Reading a minibinder interface on a TetR/AcrR family regulator

The target, a TetR/AcrR family transcriptional regulator C-terminal domain-containing protein from Streptomyces prunicolor, has this sequence: MADDLGVDRKAINHHVRDLATLLRLAALDAFAEGSDGYSIGADATWQDAVRAYAHALVEGMIAAADFSEHLRPDAALITKFVGPTEGLVGRLYDAGFTDEETVRTLAMLSNLCIAHGRDVVYVTGGGAPPRPAMLREGLAAAPPETHPNLARLAAAGIDTYDRAQLDLSIETLIAGTQALRPAING

The starting design is a 66-residue minibinder: LKKKYKKLDRLFKIFERLYRVAKRHYEEEVAAGDDDGSEDAEEYFEHMMDLINEFYEEELEEILDD

Modelled complex:
């Protein structure tokens, strides 16, 4: 006679058998570890806070690369990044940003960081070749003289998955925000 | 061959993180006093380790059969 309690325990074990949950926890752990370098000084400007926020977010995404399928923008992820987000919002308000300006800046900044981090993860994880290589392959189907500007760009082979690309994006956002917000100091 | 070594190294690092996360999850459940669905915290941790070991063995076989 089979153990009825053993059958119930096996059914319970099958119900709790959830590798996806473990992988999700591992994704969050990796993200938190990668973003742990966030720090801004007491005298940090809002520009300093934008830079620190962006680097921490992108580094967290890259650290979670092995688990990227399980890293979702949900409440658990937001909880892991609330501290850096609170710090950035405080500096934006101190600089005179309104509620609307603050929320729109966060949206623009987070979209930029998420896109960059996702690109880096895809390329370094072997899921896709870098854009220069994909461009060269696409151009091979046509005579080289038909797209001379793209051919020149592809031949240059410039790496856009590095820190220099992220820094350019961040500084462009900062400069554009300053140019469009003449009342920041007002 | 060199490609296989890279895949094995990556798999081992994934295993290490899964183990760390499972252990932390177990410790948090014990600390919370959560009795949901389990009478023995050690039995629950053993179940999580079974999931991790099955995953590791399946992925390892795929790498070695490649």

The site on the target combines helical residues (L19, L22, L23, L25, A26, D29, A30, E33 and E69) with loop residues (H14 through D18, D66 and F67). The binder's first helix lies along the leucines and alanines and points arginines toward the acidic side chains, while its second helix meets target L19 and L22. None of these binders has been made or assayed, so all structures and outcomes are computed.

Mutations always refer to the binder. Each variant is built on and compared with the current lead, the best design up to that point.

What does I14M, in the first helix, do to the starting design? Predicted affinity is higher, and this variant becomes the current lead. Binder I14 rests against target D66 and F67, and methionine keeps the same neighbors, so the contacts alone do not explain the gain. Its longer, unbranched side chain may fit more comfortably against the phenylalanine ring.

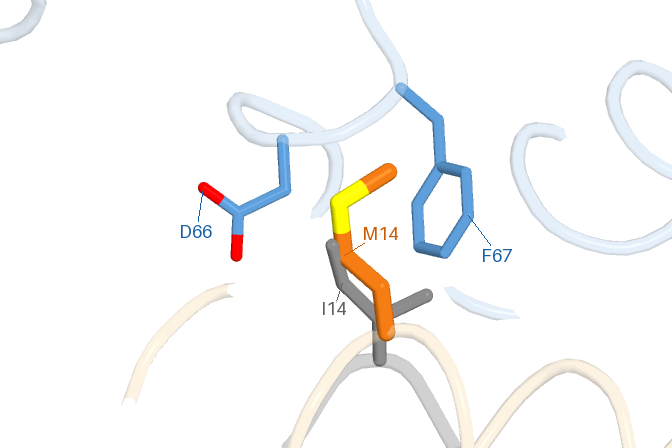
I14M beside target D66 and F67, with the old side chain in gray, the new one in orange and target residues in blue. Each close-up shows one of several predicted models, with close polar atoms joined by dashes; the text counts only contacts that most of the models share.

How does R17E, one turn along the same helix, fare? It is expected to reduce affinity, and the current lead stands. Binder R17 lies across target A26, A30 and F67 and forms salt bridges with target D29 and E33. Glutamate still touches A26 and F67, but it brings a negative charge close to those acids, which probably repel it. Binder R20 also loses its salt bridge with target E33.

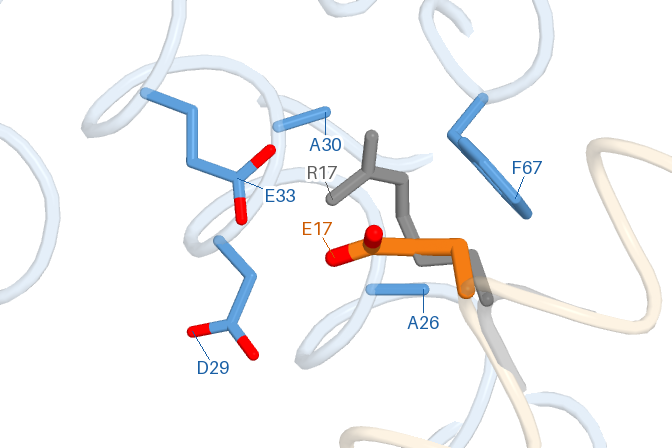
R17E with target A26, D29, A30, E33 and F67.

What follows from L51R, in the second helix? This variant is a poorer predicted binder and is set aside. The binder's leucine sits against target D18, whereas the arginine only grazes target L19, and the binder shifts on the target. An arginine near an aspartate might suggest a salt bridge, but none appears. A long, charged side chain seems ill suited to this edge of the leucine patch.

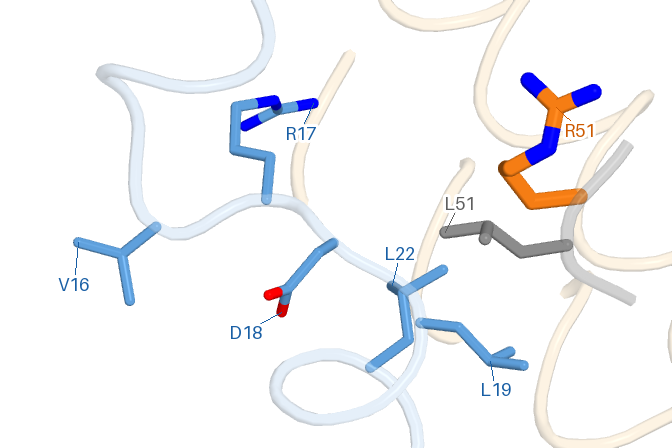
L51R with target V16, R17, D18, L19 and L22.

What is the effect of H25M/V30L, both in the first helix? The pair is expected to enhance affinity, and both mutations join the current lead. Binder H25 only brushes target L25, while methionine settles against both V16 and L25 of the target. Binder R17 also gains packing against target D29. Position 30 has no steady target contact as either valine or leucine. The added hydrophobic contact at position 25 is a plausible explanation, although neither mutation is tried alone.

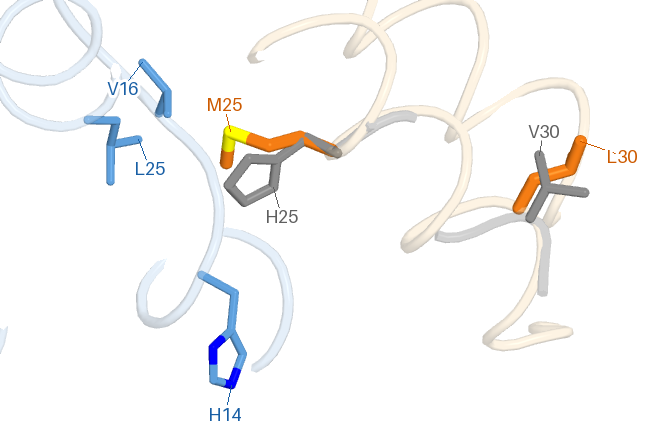
H25M/V30L with target H14, V16 and L25.

How does the design respond to L18R, in the first helix? Predicted affinity is much lower, and the mutation is dropped. In the current lead, binder L18 nestles against target L22, L23 and A26. With arginine there, the binder cannot be placed on the target with confidence, so no new contacts can be described. The likely problem is that a charged group would have to give up water for a nonpolar surface that offers it no partner.

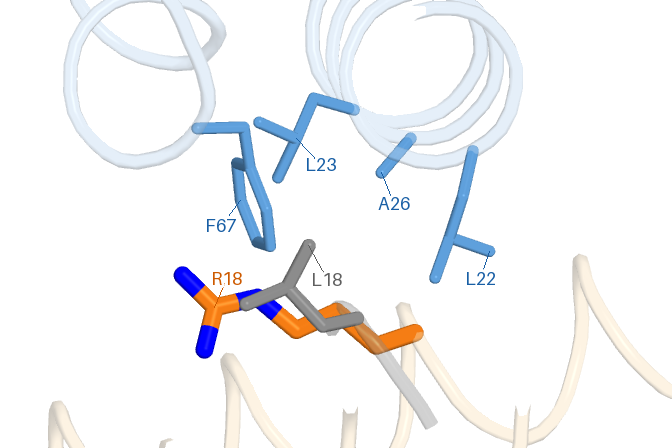
L18R with target L22, L23, A26 and F67.

What about R10G/E29K, toward opposite ends of the first helix? Together they are predicted to be very harmful, and neither is kept. Binder R10 lies against target D66, pairs with its charge and hydrogen-bonds to its backbone, whereas glycine scarcely reaches it. Binder E29 touches and hydrogen-bonds to target H15, but lysine finds no steady partner.

Binder M25 and Y44 also lose contacts with the target's H15 and V16 loop, and new contacts from binder H47, L51 and F55 evidently do not compensate. Either mutation could be responsible, and glycine may also loosen the helix.

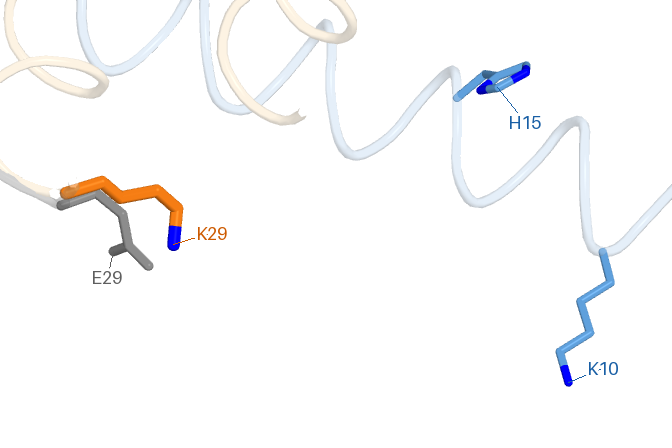
E29K with target K10 and H15.

Does E54D, in the second helix, make a difference? It is predicted to be harmless but brings no clear gain, so the current lead is unchanged. Neither side chain touches the target steadily. Shortening an acid by one carbon keeps its charge, and at this position there is no target contact to disturb.

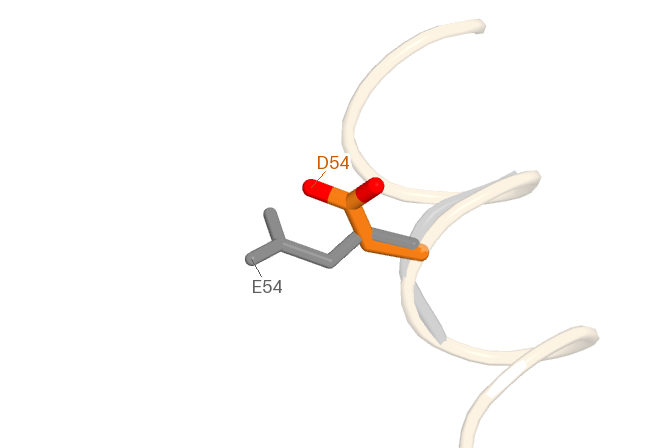
E54D, with no target residue close enough to be drawn.

How does R17Y/V21E, on neighboring turns of the first helix, compare? It is a far poorer predicted binder and goes no further. Tyrosine at binder position 17 lies against target D29, A30, E33 and F67 and hydrogen-bonds to E33, but gives up the arginine's salt bridges and its contact with target A26. Glutamate at position 21 keeps the valine's neighbors, target L25, A26 and D29, while setting a like charge beside D29. Removing a positive charge and adding a negative one probably suits this acidic stretch badly, though the two effects cannot be separated.

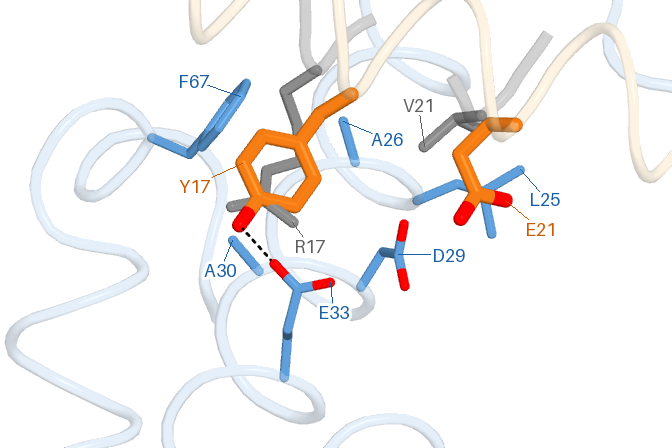
R17Y/V21E with target L25, A26, D29, A30, E33 and F67.

What happens with R17W/L51M, one mutation in each helix? Predicted affinity is about the same, and the current lead stays. Tryptophan forms no salt bridges, but covers target D29, A30, E33 and F67. Methionine keeps the leucine's contacts with target D18 and L22 and also reaches the target's R17. Elsewhere, binder V21 loses contact with target D29, and binder M25 with target L25.

The salt bridges from binder position 17 are therefore dispensable in this combination. Broad packing by the ring may replace them, or the methionine may offset their loss.

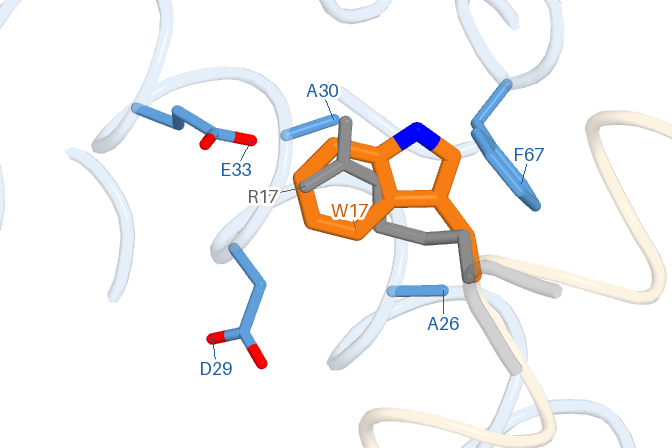
R17W with target A26, D29, A30, E33 and F67.

Where does R10W/L51V leave the design? It is expected to reduce affinity sharply, and both mutations are discarded. Tryptophan still rests on target D66, but without the salt bridge and backbone hydrogen bond that binder R10 supplies. The smaller valine touches target L19 and L22 in place of D18 and L22. The binder shifts, its L18 leaves target A26, and its E29 leaves target H15. Lost polar anchoring at position 10 is a reasonable suspect, but the valine may contribute too.

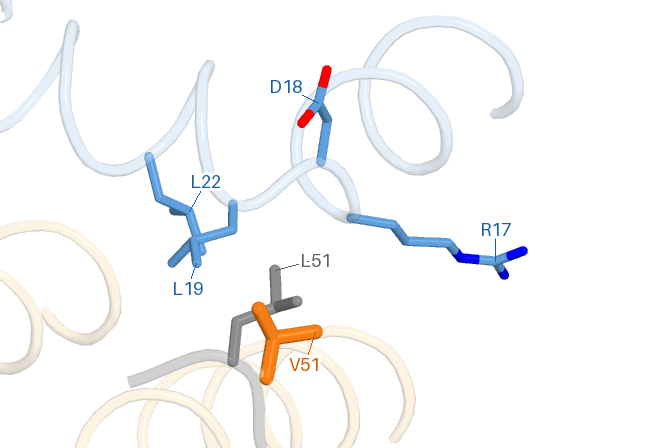
L51V with target R17, D18, L19 and L22.

What comes of L18A/L51F, which shrinks one leucine and enlarges another? Predicted affinity is far lower, so the current lead is retained. Alanine at binder position 18 touches target L22 but no longer reaches L23 or A26. Phenylalanine only skims target D18 and L19, where the leucine made firm contact with D18 and L22. The binder again moves, and its E29 and Y44 lose contact with target H15. Bulk added at one position apparently does not replace packing removed at another.

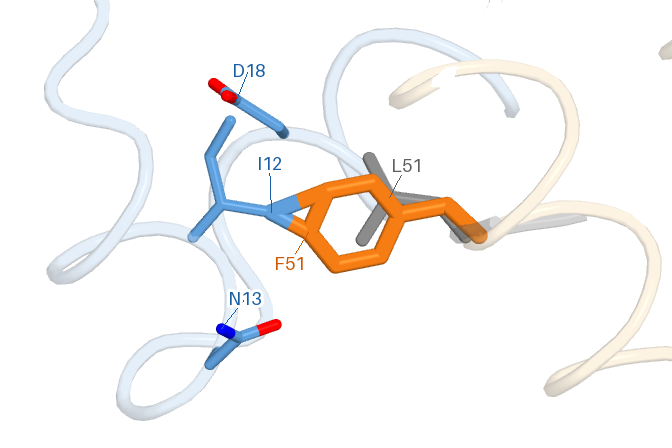
L51F with target I12, N13 and D18, the old binder laid onto the new pose.

How does L18M/F55G turn out? This pair is predicted to be strongly harmful and is not carried forward. Methionine at binder position 18 still meets the target's leucines, gaining L19 while losing A26. Glycine removes the ring that binder F55 sets against target L19 and leaves only a faint contact.

Binder H47 gains a hydrogen bond to the backbone of target V16, but binder R17, V21 and E29 lose interactions with target D29, L25 and H15, respectively. The missing ring and glycine's poor fit in a helix are plausible causes, although the methionine cannot be cleared.

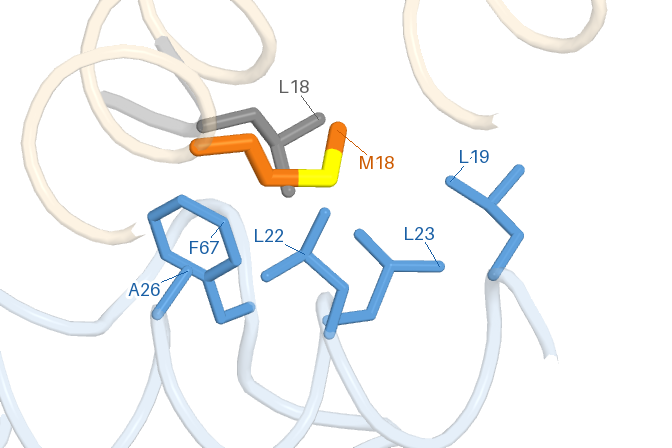
L18M with target L19, L22, L23, A26 and F67.

What does K13R/L51I do? The combination is predicted to be helpful, and it becomes the current lead. Binder K13 hardly reaches target D66, whereas arginine forms a salt bridge with it alongside binder R10. Isoleucine keeps the leucine's contacts with target D18 and L22 and adds L19, while binder E29 loses its packing against target H15. Each mutation preserves the chemical character of its position and adds an interaction, so either or both could account for the gain.

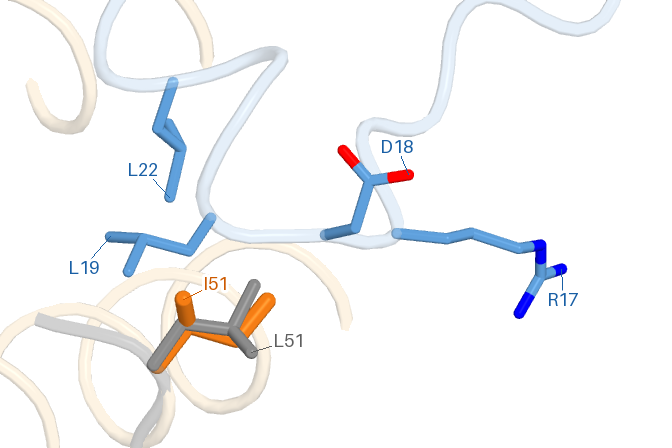
L51I with target R17, D18, L19 and L22.

How does H47Y/E54D, both in the second helix, measure up? Predicted affinity is essentially unchanged, and the pair is not adopted. Binder H47 brushes target V16 and R17, and tyrosine brushes target I12 and V16 just as lightly. Position 54 again has no steady partner. Both positions appear too peripheral for these substitutions to matter much.

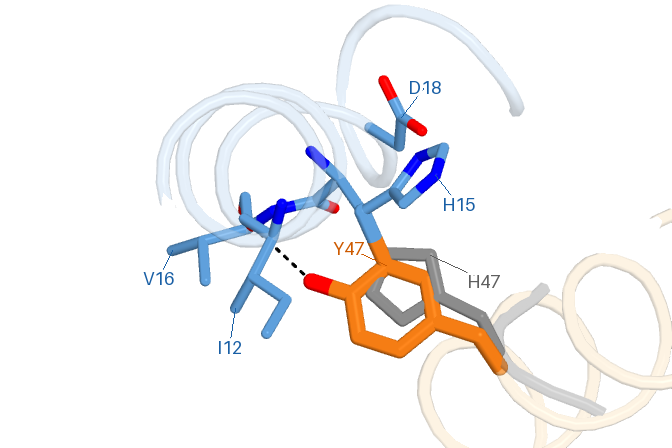
H47Y with target I12, H15, V16 and D18, the old binder laid onto the new pose.

What is the result of R24M, in the first helix? It is expected to leave affinity about where it was, and the current lead holds. Binder R24 forms a salt bridge with target D29, which methionine only grazes. Binder R20 gains packing against D29 but loses its salt bridge with target E33. With binder R17 and R20 still beside D29, the charge at position 24 may be redundant.

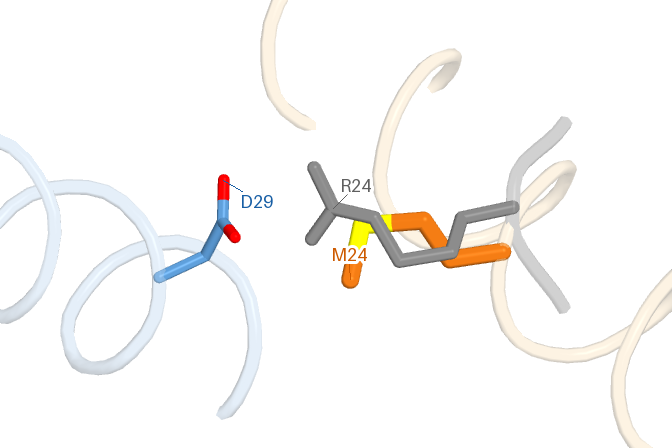
R24M with target D29.

How do the adjacent mutations R17K/L18E fare? They give a much poorer predicted binder and are rejected. In the current lead, binder R17 pairs with target D29 and E33, and binder L18 covers target L22, L23 and A26. The variant has no reliable placement on the target, so its contacts are unknown. Lysine preserves the positive charge, whereas glutamate puts a charge against a hydrophobic surface. The earlier L18R result makes position 18 the stronger suspect, without proving it.

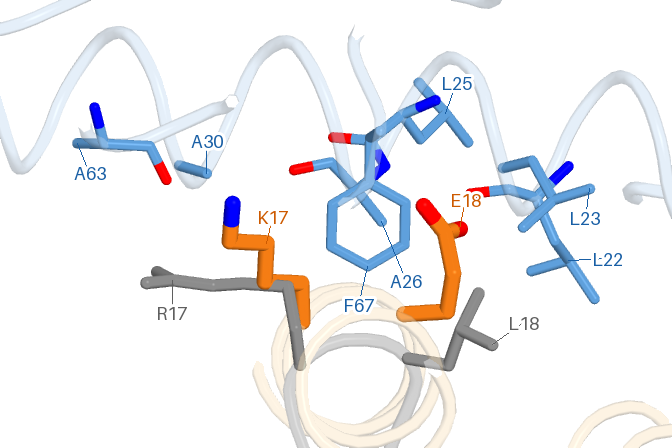
R17K/L18E with target L22, L23, L25, A26, A30, A63 and F67, the variant laid onto the earlier design's pose.

What does M48Y/F55L, in the second helix, bring? Predicted affinity falls steeply, and the current lead is kept. Tyrosine retains the methionine's contact with target L22 and adds D18, which binder H47 now also touches and hydrogen-bonds to. Leucine, however, makes only slight contact with target L19, where binder F55 sat firmly.

In the first helix, binder R10 loses its backbone hydrogen bond to target D66, R13 loses its salt bridge there, and L18 leaves target L23. Local gains can thus accompany distant losses, though which mutation causes them is unresolved.

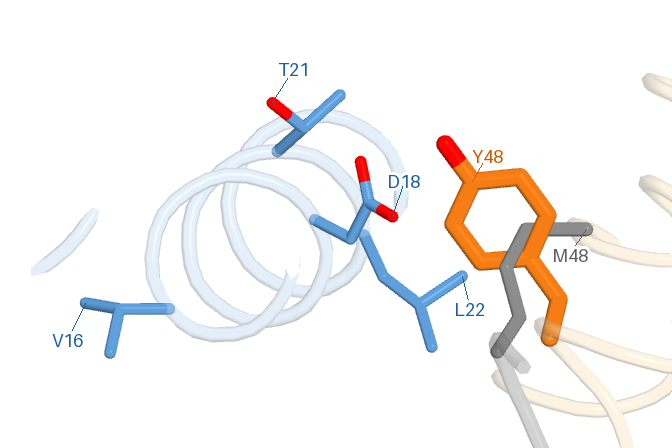
M48Y with target V16, D18, T21 and L22.

The best design overall is the K13R/L51I variant, which also carries I14M and H25M/V30L. It is a far better predicted binder than the starting design, and its interface is modelled with confidence.

Its sequence is: LKKKYKKLDRLFRMFERLYRVAKRMYEEELAAGDDDGSEDAEEYFEHMMDIINEFYEEELEEILDD

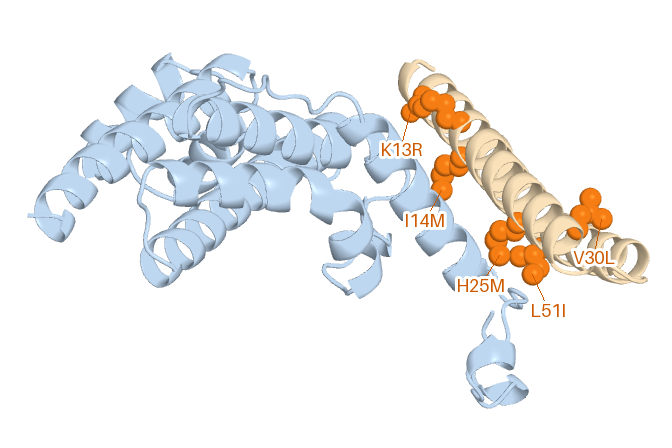
The whole final complex, with the target in pale blue, the binder in pale orange and the side chains that differ from the start as orange spheres.

For this target, the predictions favor a hydrophobic center with positive charges along its acidic side. Binder L18 covers target L22, L23 and A26, supported by V21 against target L25 and A26. From the second helix, M48, I51, I52 and F55 cover target L22 and L19. Methionine suits binder position 14, against target F67, and appears to suit position 25, against target V16 and L25. Binder Y44 hydrogen-bonds to the backbone of that same V16 loop.

Arginines at binder positions 10 and 13 pair with target D66, and R10 also reaches target E69. Binder R17 and R20 pair with target D29 and E33, although tryptophan at 17 is tolerated alongside L51M. Positions 24, 47 and 54 accept the substitutions tried with little predicted effect.

The predictions argue against charge at binder position 18, arginine at 51, and acids at 17 or probably 21, beside the target's own acids. They also favor keeping R10 and F55, with the caution that these are only ever replaced together with another residue.